Substitutions in a nanobody modelled against PTS fructose transporter subunit IIB

The target was PTS fructose transporter subunit IIB from Eubacteriales.

Target sequence: MKKIRILSVCGSGTISSAMISQKLAEALRAEGYEMDAVEVNNGQIQNALAAAKYDCICYASPVHGDFDIPCINAIGLLTGMDEEGVIEAVLEVAKSLQ

Starting nanobody, the first template: QVQLVESGGSLVQPGGSLRLSCAASGRTSSIYVMGWFRQAPGKEREFVAAIRLLGGSTNYADSAKGRFTLSRDNTKNTVYLQMNSLKPDDTAVYYCAADKVLNRSSLAEDYDYWGQGTQVTVSS

Predicted structure:
């Protein structure tokens, strides 16, 4: 099982971050990837990045700054309005790790 | 900062072809999407095509599908827009754009960096 490490970010609380992680985990498993995720709010991002390595950041609230890993706007996954587009972006990161 | 420079815009006859280039320089490791927009006189800037630099997946506006092909040369930090079967309605200034976020986006406001544009004119 191929692995991808994701930092899931939502400013409205941990429930939204968990929902992002759950939807991603289901889609990634269908494509043969296992997801390791940490769920944080916007104020926790820097501490999380300092404590571990991640392959991408998936966010539902605007994230500011330059990061050494890809950022993906995951609002379409949370709202249901563009789940496929968000999943495609995450899978592109996952495939680049091979 | 990232700088984008377009080239290849020209005058062509209907049915003709053009290849546009966009060269990125500067802090290019921070961009993950490059794409093309166009703006005809009196119209808003509209999406044409975008490519994800990580895996190379593309998306096209309906008006471009089947006629335009977007590709990438990673060794030169350059993307190309091959435009075939050109029509007068394709006349516009074509702008290269780059985005720090990996999402596929057809919205101009999602792009962080812009080139100065190259004129394409399709006229009989």
């Amino acid at each position: 099982m191929k692995k991808i490490r994701i930092l899931s970010v939502c400013g409205s609380g941990t429930i939204s971050s968990a929902m992002i992680s759950q939807k991603l985990a289901e889609a990634l498993r269908a494509e043969g990837y296992e997801m390791d995720a940490v769920e944080v709010n916007n104020g926790q991002i820097q501490n999380a990045l300092a404590a571990a390595k991640y392959d991408c950041i998936c966010y539902a609230s605007p994230v500011h700054g330059d990061f050494d890993i890809p950022c993906i706007n995951a609002i379409g996954l949370l709202t249901g309005m563009d789940e496929e587009g968000v999943i495609e972006a995450v899978l592109e990161v996952a495939k680049s790790l091979q | 900062q990232v700088q984008l420079v377009e080239s290849g815009g020209s005058l062509v006859q209907p049915g003709g072809s053009l290849r546009l280039s966009c060269a990125a320089s500067g802090r290019t490791s921070s961009i993950y999407v490059m794409g093309w927009f166009r703006q005809a006189p009196g119209k808003e800037r509209e999406f044409v095509a975008a490519i994800r630099l990580l895996g190379g997946s593309t998306n096209y506006a309906d008006s471009a599908k089947g006629r335009f092909t977007l590709s990438r040369d990673n060794t030169k930090n350059t993307v190309y827009l091959q435009m075939n079967s050109l029509k007068p309605d394709d006349t516009a200034v074509y702008y290269c754009a780059a985005d720090k976020v990996l999402n596929r986006s057809s919205l101009a406001e999602d792009y962080d960096y812009w080139g100065q544009g190259t004129q394409v004119t399709v006229s009989s």

All structures, and the effects of every substitution, were inferred from computational predictions rather than measured.

1. Binder Val101, a CDR3 residue resting against target Ile72, was changed to Ala. The mutant scored below the template and was set aside. No reliable complex was predicted, so its contacts could not be read, but alanine was probably too short to keep the hydrophobic contact with Ile72.

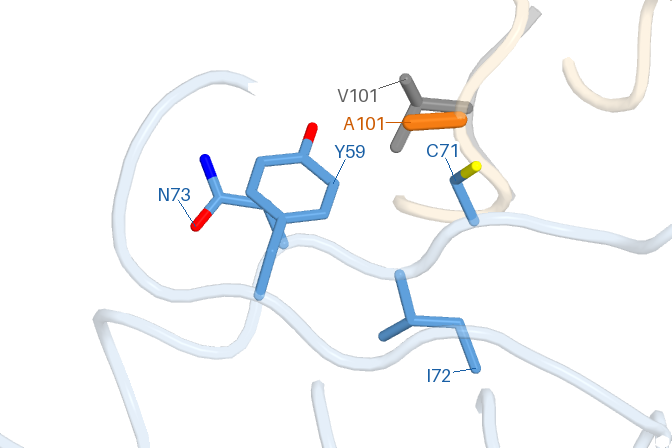
Val101 to Ala, with the old side chain in gray, the new one in orange and target Tyr59, Cys71, Ile72 and Asn73 in blue. Only one of the repeated predictions is pictured each time, with dashes for its possible hydrogen bonds; the text follows the consensus of the predictions, so the two can differ.

2. Arg52 to Val replaced a CDR2 residue that lay against Ala89 and Glu92 on a target helix and formed a salt bridge with Glu92. The predicted effect was negative, and the template was kept. The nanobody could not be placed with confidence, perhaps because valine offered no polar group to pair with the glutamate.

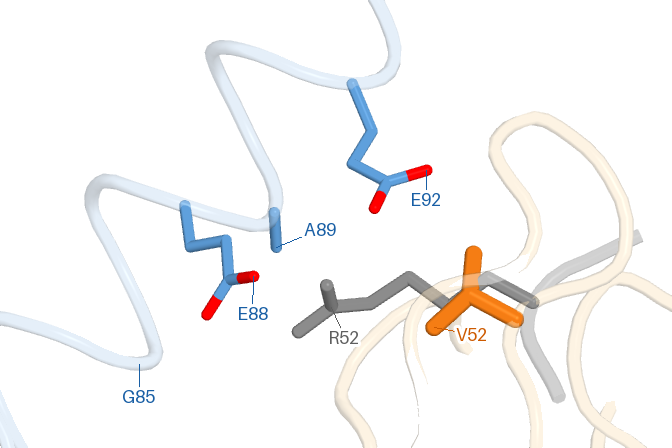
Arg52 to Val, shown with target Glu88, Ala89 and Glu92.

3. In CDR1, Tyr32 to Ile replaced a ring that contacted target loop residues Ile69 and Pro70. Predicted affinity fell sharply, and the substitution was dropped. No dependable binding mode emerged. A branched aliphatic side chain may have been a poor substitute for a flat aromatic face, which commonly stacks well against proline.

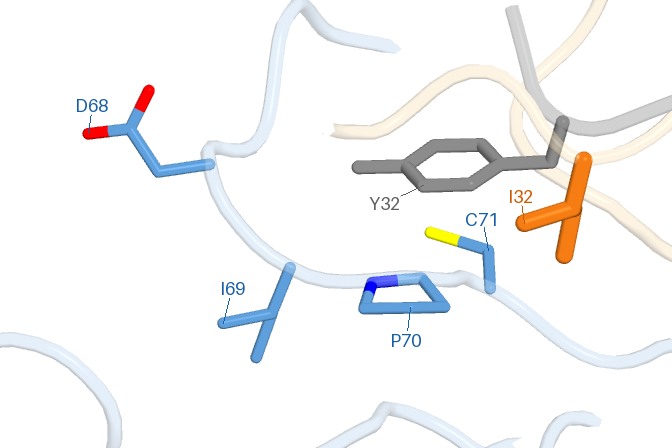
Tyr32 to Ile beside target Asp68, Ile69 and Pro70.

4. Leu102 to Arg altered a CDR3 residue that touched target Ile72 and Ala89 and shared a backbone hydrogen bond with target strand residue Cys71. The substitution was predicted to be strongly deleterious and was rejected. The geometry of the complex became uncertain, plausibly because a long, charged side chain did not suit the nonpolar patch between strand and helix.

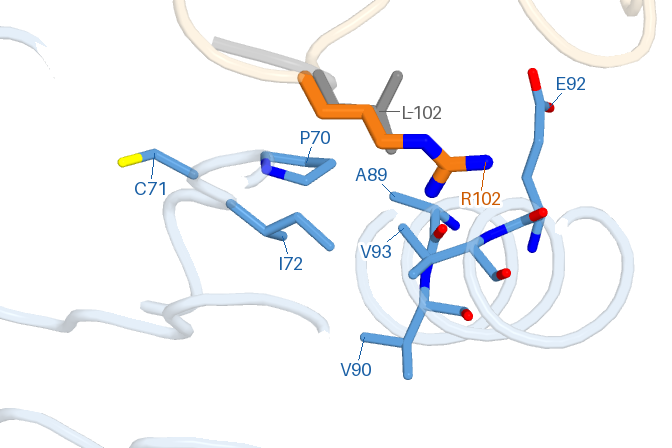
Leu102 to Arg, overlaid on the template's pose, with target Cys71, Ile72, Ala89 and Val93.

5. This mutant combined Arg27 to Tyr, Arg52 to Phe and Ser57 to Asn. In the template, Arg27 in CDR1 formed a salt bridge with target Asp66, while Arg52 and Ser57 engaged target Glu92 through a salt bridge and a hydrogen bond, respectively. The combination was inferior by the score and was not retained. It gave no trustworthy pose. Removing two positive charges that faced acidic residues was a likely cost, although the individual effects could not be separated.

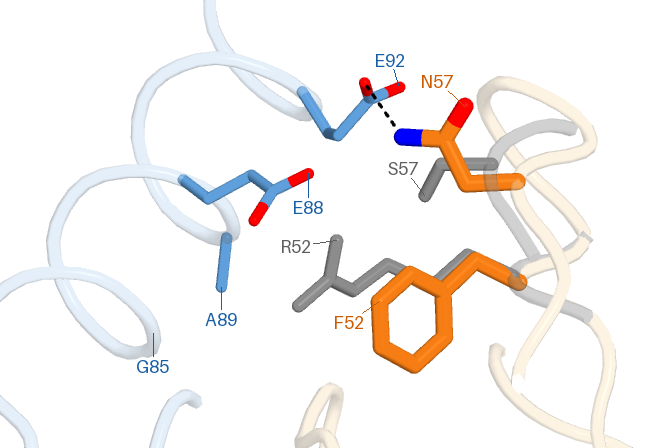
Arg52 to Phe and Ser57 to Asn near target Glu88, Ala89 and Glu92.

6. Arg52 to His replaced the binder arginine that contacted target Ala89 and paired with target Glu92. The substitution was predicted to be roughly neutral, and the template stayed as it was. His52 touched Glu92 and hydrogen-bonded to it, while the backbone of binder Gly56 lost its bond to that glutamate. Set beside the valine mutant, this suggested that a polar partner for Glu92 mattered more than arginine itself.

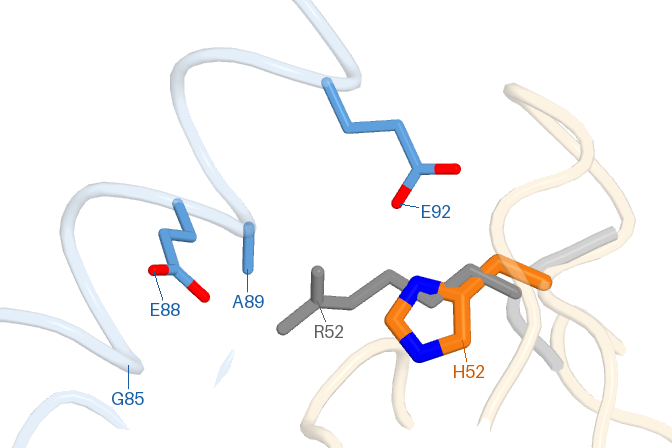
Arg52 to His, shown with target Glu88, Ala89 and Glu92.

7. Leu54 to Val shortened a CDR2 side chain that rested on target helix residues Val93 and Ser96. Predicted affinity rose markedly, and the mutant became the template. Val54 only grazed target Pro70, Glu92, Val93 and Ser96. Binder Tyr32 gained a hydrogen bond to the backbone of target Phe67, and binder Gly55 lost its backbone bond to Glu92. The smaller residue may have let the nanobody settle more favorably against the target loop.

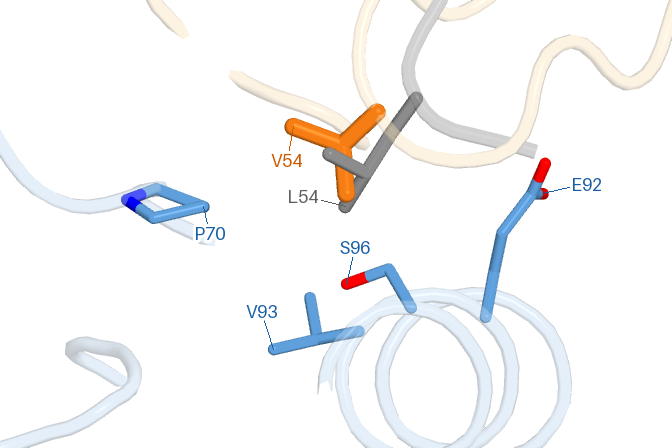
Leu54 to Val among target Pro70, Glu92, Val93 and Ser96.

8. Arg52 to Ser, Leu102 to Ile and Arg104 to Asn were made together. In the template, Arg52 formed salt bridges with target Glu88 and Glu92, Arg104 in CDR3 also paired with Glu88, and Leu102 engaged target Cys71, Ile72 and Ala89. The mutant scored far below the template and was discarded. No convincing complex was obtained. Loss of both arginines facing the acidic helix may have been responsible, but the altered branching at position 102 could also have contributed.

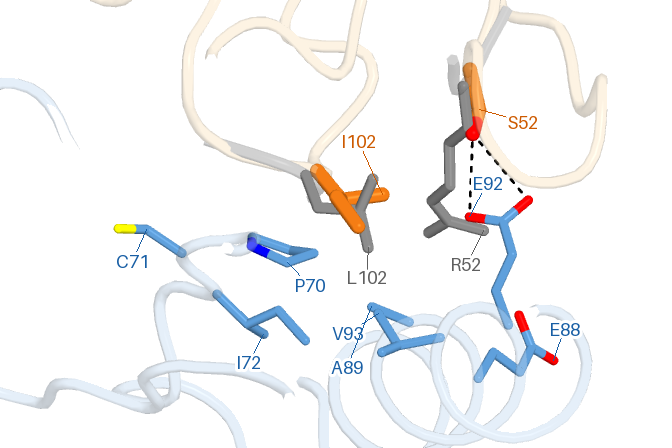
Leu102 to Ile and Arg52 to Ser with target Cys71, Ile72, Glu88, Ala89 and Glu92.

9. Tyr32 to Gln was combined with Val101 to Asp and Arg104 to Ser. Tyr32 had touched target Ile69 and Pro70 and hydrogen-bonded to the target backbone from Phe67 to Ile69. Val101 had contacted target Tyr59 and Ile72, and Arg104 had paired with target Glu88. The predicted effect was negative, so none was kept. Gln32 touched only Pro70, Asp101 contacted and hydrogen-bonded to Tyr59, and Ser104 found no stable partner. Binder Arg52 also lost its salt bridge to target Glu92. The new hydrogen bond apparently did not offset these losses.

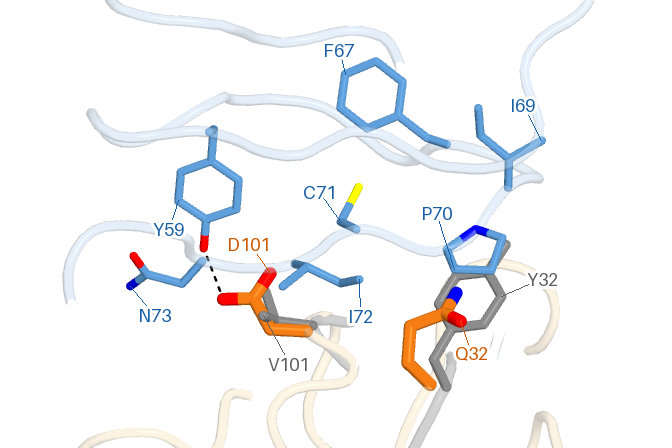
Tyr32 to Gln and Val101 to Asp with target Tyr59, Ile69, Pro70 and Ile72.

10. Val101 to Ile added one carbon to the binder side chain lying against target strand residues Tyr59 and Ile72. The mutant scored above the template and replaced it. Ile101 contacted target Tyr59 and Cys71. Elsewhere, target Glu92 lost its packing with binder Arg52 and its bond to binder Gly56, and the salt bridge from binder Arg104 to target Glu88 disappeared. A better hydrophobic fit against the strands was possible, but the contacts did not clearly explain the gain.

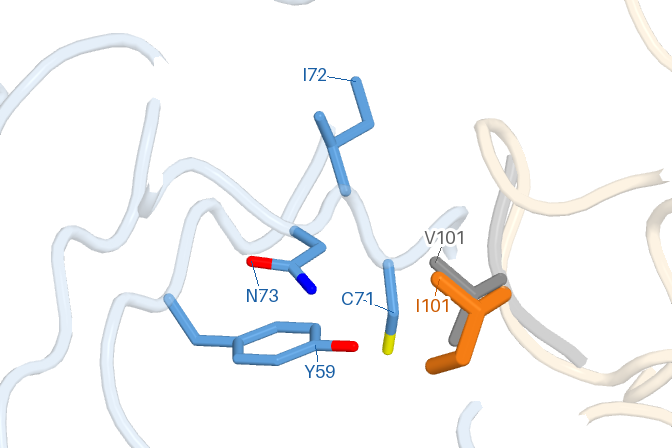
Val101 to Ile beside target Tyr59, Cys71 and Ile72.

11. Gly55 to Ser introduced a side chain at a CDR2 position that only brushed target Glu92. Predicted affinity fell steeply, and glycine was retained. Ser55 lay against Glu92 and hydrogen-bonded to it through both backbone and side chain. Binder Arg52 gained packing with Glu92 but lost target Glu88 and Ala89, and binder Val54 lost target Val93. The added bonds seemed to come at the price of displacing CDR2 along the helix.

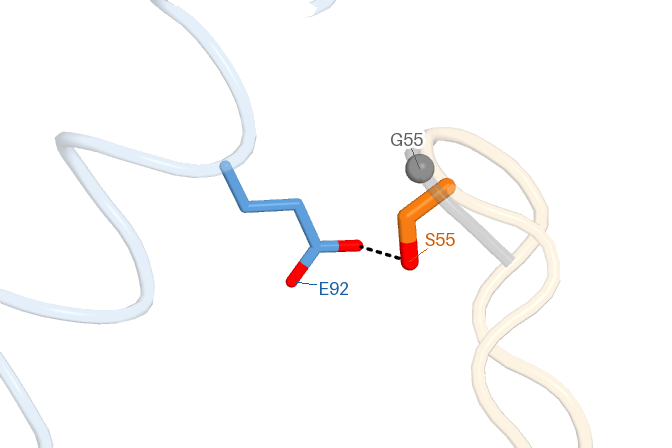
Gly55 to Ser, shown with target Glu92.

12. This mutant carried Tyr32 to Phe, Ile101 to Val and Tyr113 to Phe. Tyr32 had touched target Ile69 and Pro70 and bonded to that loop's backbone, Ile101 had contacted target Tyr59 and Cys71, and Tyr113 in CDR3 had scarcely reached target Asp66. The combination was predicted to be beneficial and became the template. Phe32 lay against target Asp68, Ile69 and Pro70, Val101 made only light contacts, and Phe113 made no lasting ones. Binder Val54 gained contact with Pro70, and binder Gly56 and Arg104 recovered their bonds to target Glu92 and Glu88, respectively. Binder Lys100 lost a hydrogen bond to target Gly65, and binder Asn103 no longer touched target Ile72. Because valine had scored below isoleucine at position 101, the gain probably involved one or both phenylalanines, though neither was tested alone.

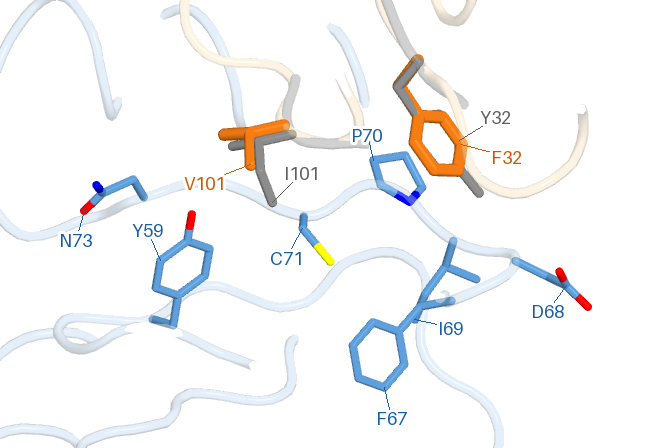
Tyr32 to Phe and Ile101 to Val with target Tyr59, Asp68, Ile69, Pro70 and Cys71.

13. Gly56 to Ile altered a CDR2 residue whose backbone hydrogen-bonded to target Glu92. The mutant was far inferior by the score and was not adopted. That bond survived, but binder Leu102 exchanged target Ala89 for Pro70, and binder Lys100 traded its salt bridge with target Asp66 for a bond to the backbone of target Gly65. These changes in CDR3 suggested that a bulky, less flexible residue in CDR2 had shifted the whole nanobody.

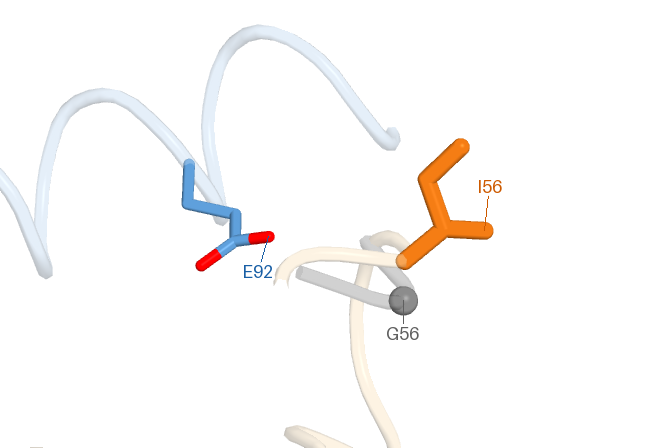
Gly56 to Ile beside target Glu92.

14. Arg52 to His, Val54 to Trp and Gly56 to Tyr were combined in CDR2. Arg52 had engaged target Glu88, Ala89 and Glu92, Val54 had touched target Pro70 and Val93, and the Gly56 backbone had bonded to Glu92. The predicted effect was strongly negative, leaving the template unchanged. No well-defined binding mode was found. Since histidine alone had been neutral in an earlier template, crowding by the two large aromatic residues was the likelier cause.

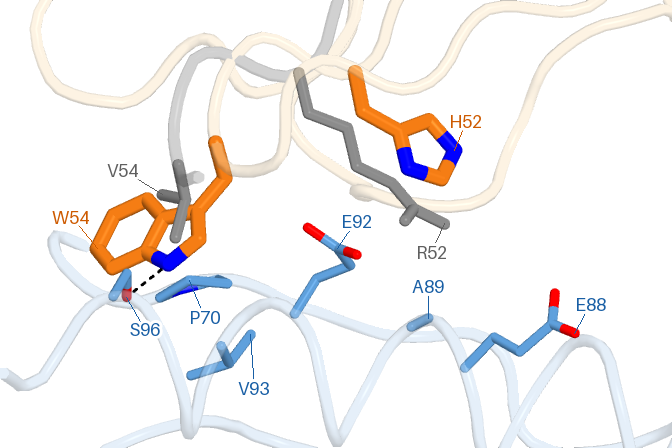
Val54 to Trp and Arg52 to His with target Pro70, Glu88, Glu92 and Val93.

15. Phe32 to Tyr and Val54 to Leu restored two starting residues, alongside Lys100 to His in CDR3. Phe32 had covered target Asp68 through Pro70, Val54 had touched target Pro70 and Val93, and Lys100 had formed a salt bridge with target Asp66. The mutant scored far below the template and was dropped. Tyr32 bonded to the Asp68 backbone, Leu54 additionally reached target Glu92, and His100 made only a hydrogen bond to Asp66. Binder Gly55 and Val101 gained contacts, whereas binder Ser29, Ser30 and Ser57 lost some. Renewed bulk at position 54 and the missing salt bridge may both have contributed.

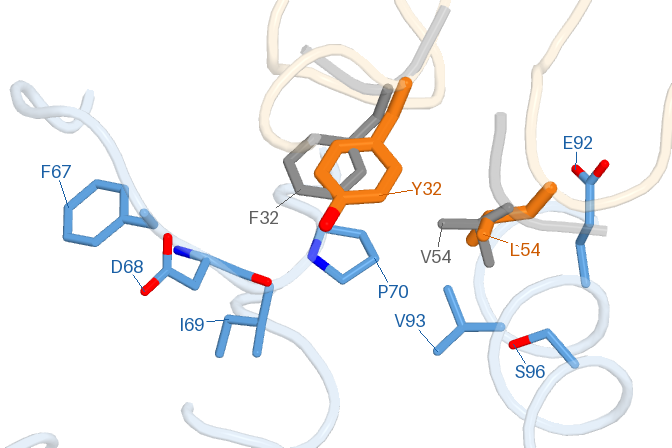
Phe32 to Tyr and Val54 to Leu with target Asp68, Ile69, Pro70, Glu92 and Val93.

16. Ser29 to Tyr, Ser30 to Arg and Phe32 to Asn were made in CDR1. Ser29 had hydrogen-bonded to target Asp68, Ser30 had rested against target Asp66, and Phe32 had covered target Asp68 through Pro70. Together the substitutions were predicted to be highly deleterious, and none was carried forward. The nanobody's position became unreliable. Enlarging both serines while removing the ring at position 32 presumably spoiled the fit to this loop, though no single cause could be assigned.

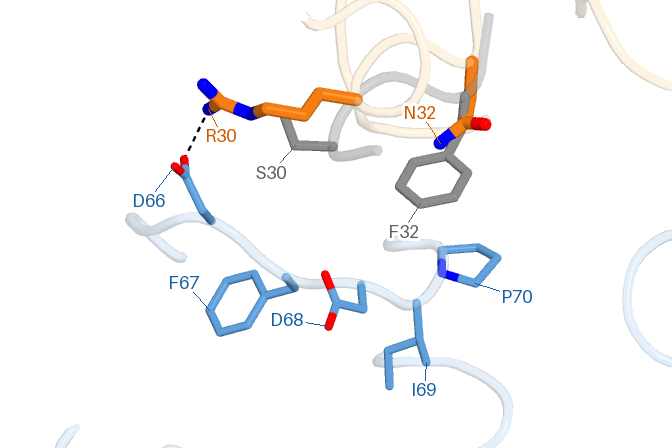
Phe32 to Asn and Ser30 to Arg along target Asp66, Asp68, Ile69 and Pro70.

17. Arg104 to Gly removed the CDR3 side chain that formed a salt bridge with target Glu88. Predicted affinity fell, and arginine was kept. Gly104 had no persistent contact, binder Arg52 also lost its bridge to Glu88, and binder Val54 lost target Pro70. Binder Val101 and Leu102 gained contacts with target Ile72 and Pro70, respectively, but these apparently did not compensate for depriving Glu88 of both positive partners.

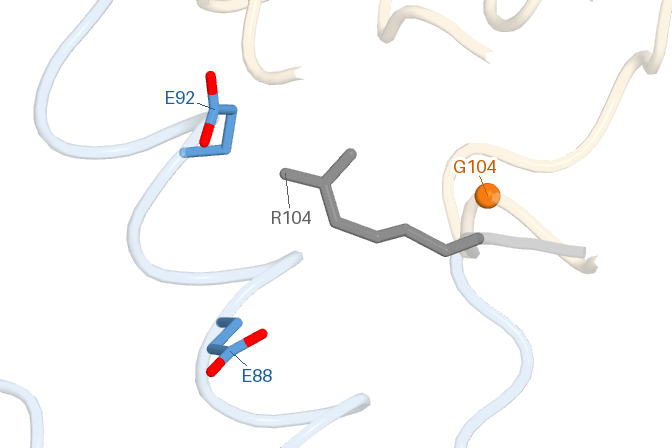
Arg104 to Gly near target Glu88 and Glu92.

18. Ser29 to Ala removed the hydroxyl from a CDR1 residue that hydrogen-bonded to target Asp68. The mutant was inferior by the score and was set aside. Ala29 only skimmed target Phe67 and Asp68, and binder Phe32 lost its contact with Asp68. The serine had probably helped hold CDR1 against the target loop.

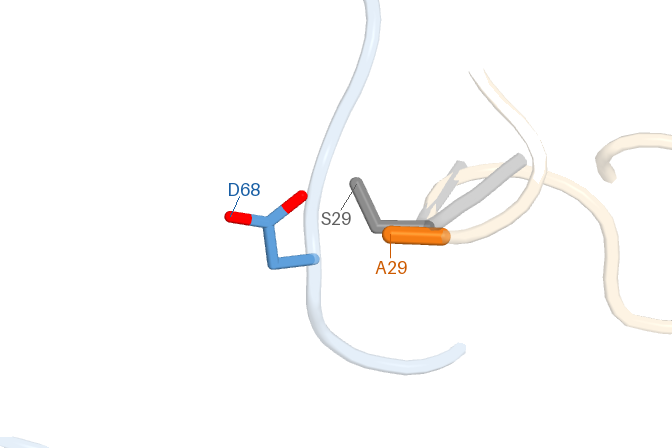
Ser29 to Ala, shown with target Asp68.

The best design overall was mutant 12, which scored far above the starting nanobody and had a confidently predicted interface. It differed from the start by Tyr32 to Phe, Leu54 to Val and Tyr113 to Phe, position 101 having returned to valine.

Final sequence: QVQLVESGGSLVQPGGSLRLSCAASGRTSSIFVMGWFRQAPGKEREFVAAIRLVGGSTNYADSAKGRFTLSRDNTKNTVYLQMNSLKPDDTAVYYCAADKVLNRSSLAEDYDFWGQGTQVTVSS

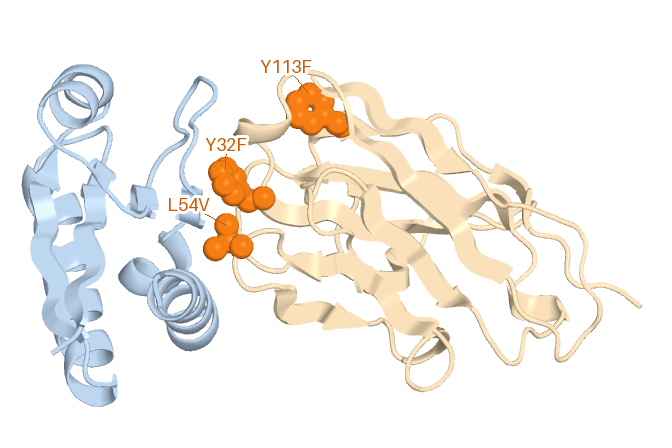
The final complex, with the target in pale blue, the nanobody in pale orange and the side chains that differ from the start as orange spheres.

Taken together, the predictions favored a binder with a compact hydrophobic center flanked by partners for the target's acidic residues. At the center, binder Leu102 covered target Ile72 and Ala89, while its backbone and binder Asn103 hydrogen-bonded to the target strand at Cys71 and Asn73. Binder position 101 suited valine or isoleucine, with isoleucine ahead in the one direct comparison. Facing the target loop, the predictions preferred an aromatic ring at binder position 32 for Ile69 and Pro70, and serine at position 29 for Asp68. Binder Lys100 paired with target Asp66, although it was never varied alone.

Along the target helix, the favored binder residues were arginine at position 104 for Glu88, arginine or histidine at 52 for Glu92, valine rather than leucine at 54, and glycine at 55 and 56. The predictions argued against adding bulk at positions 54 to 56, placing charge in the hydrophobic center, shrinking position 101 to alanine, or stripping the acidic residues of their polar partners. Extra hydrogen bonds did not raise predicted affinity reliably when neighboring contacts were lost.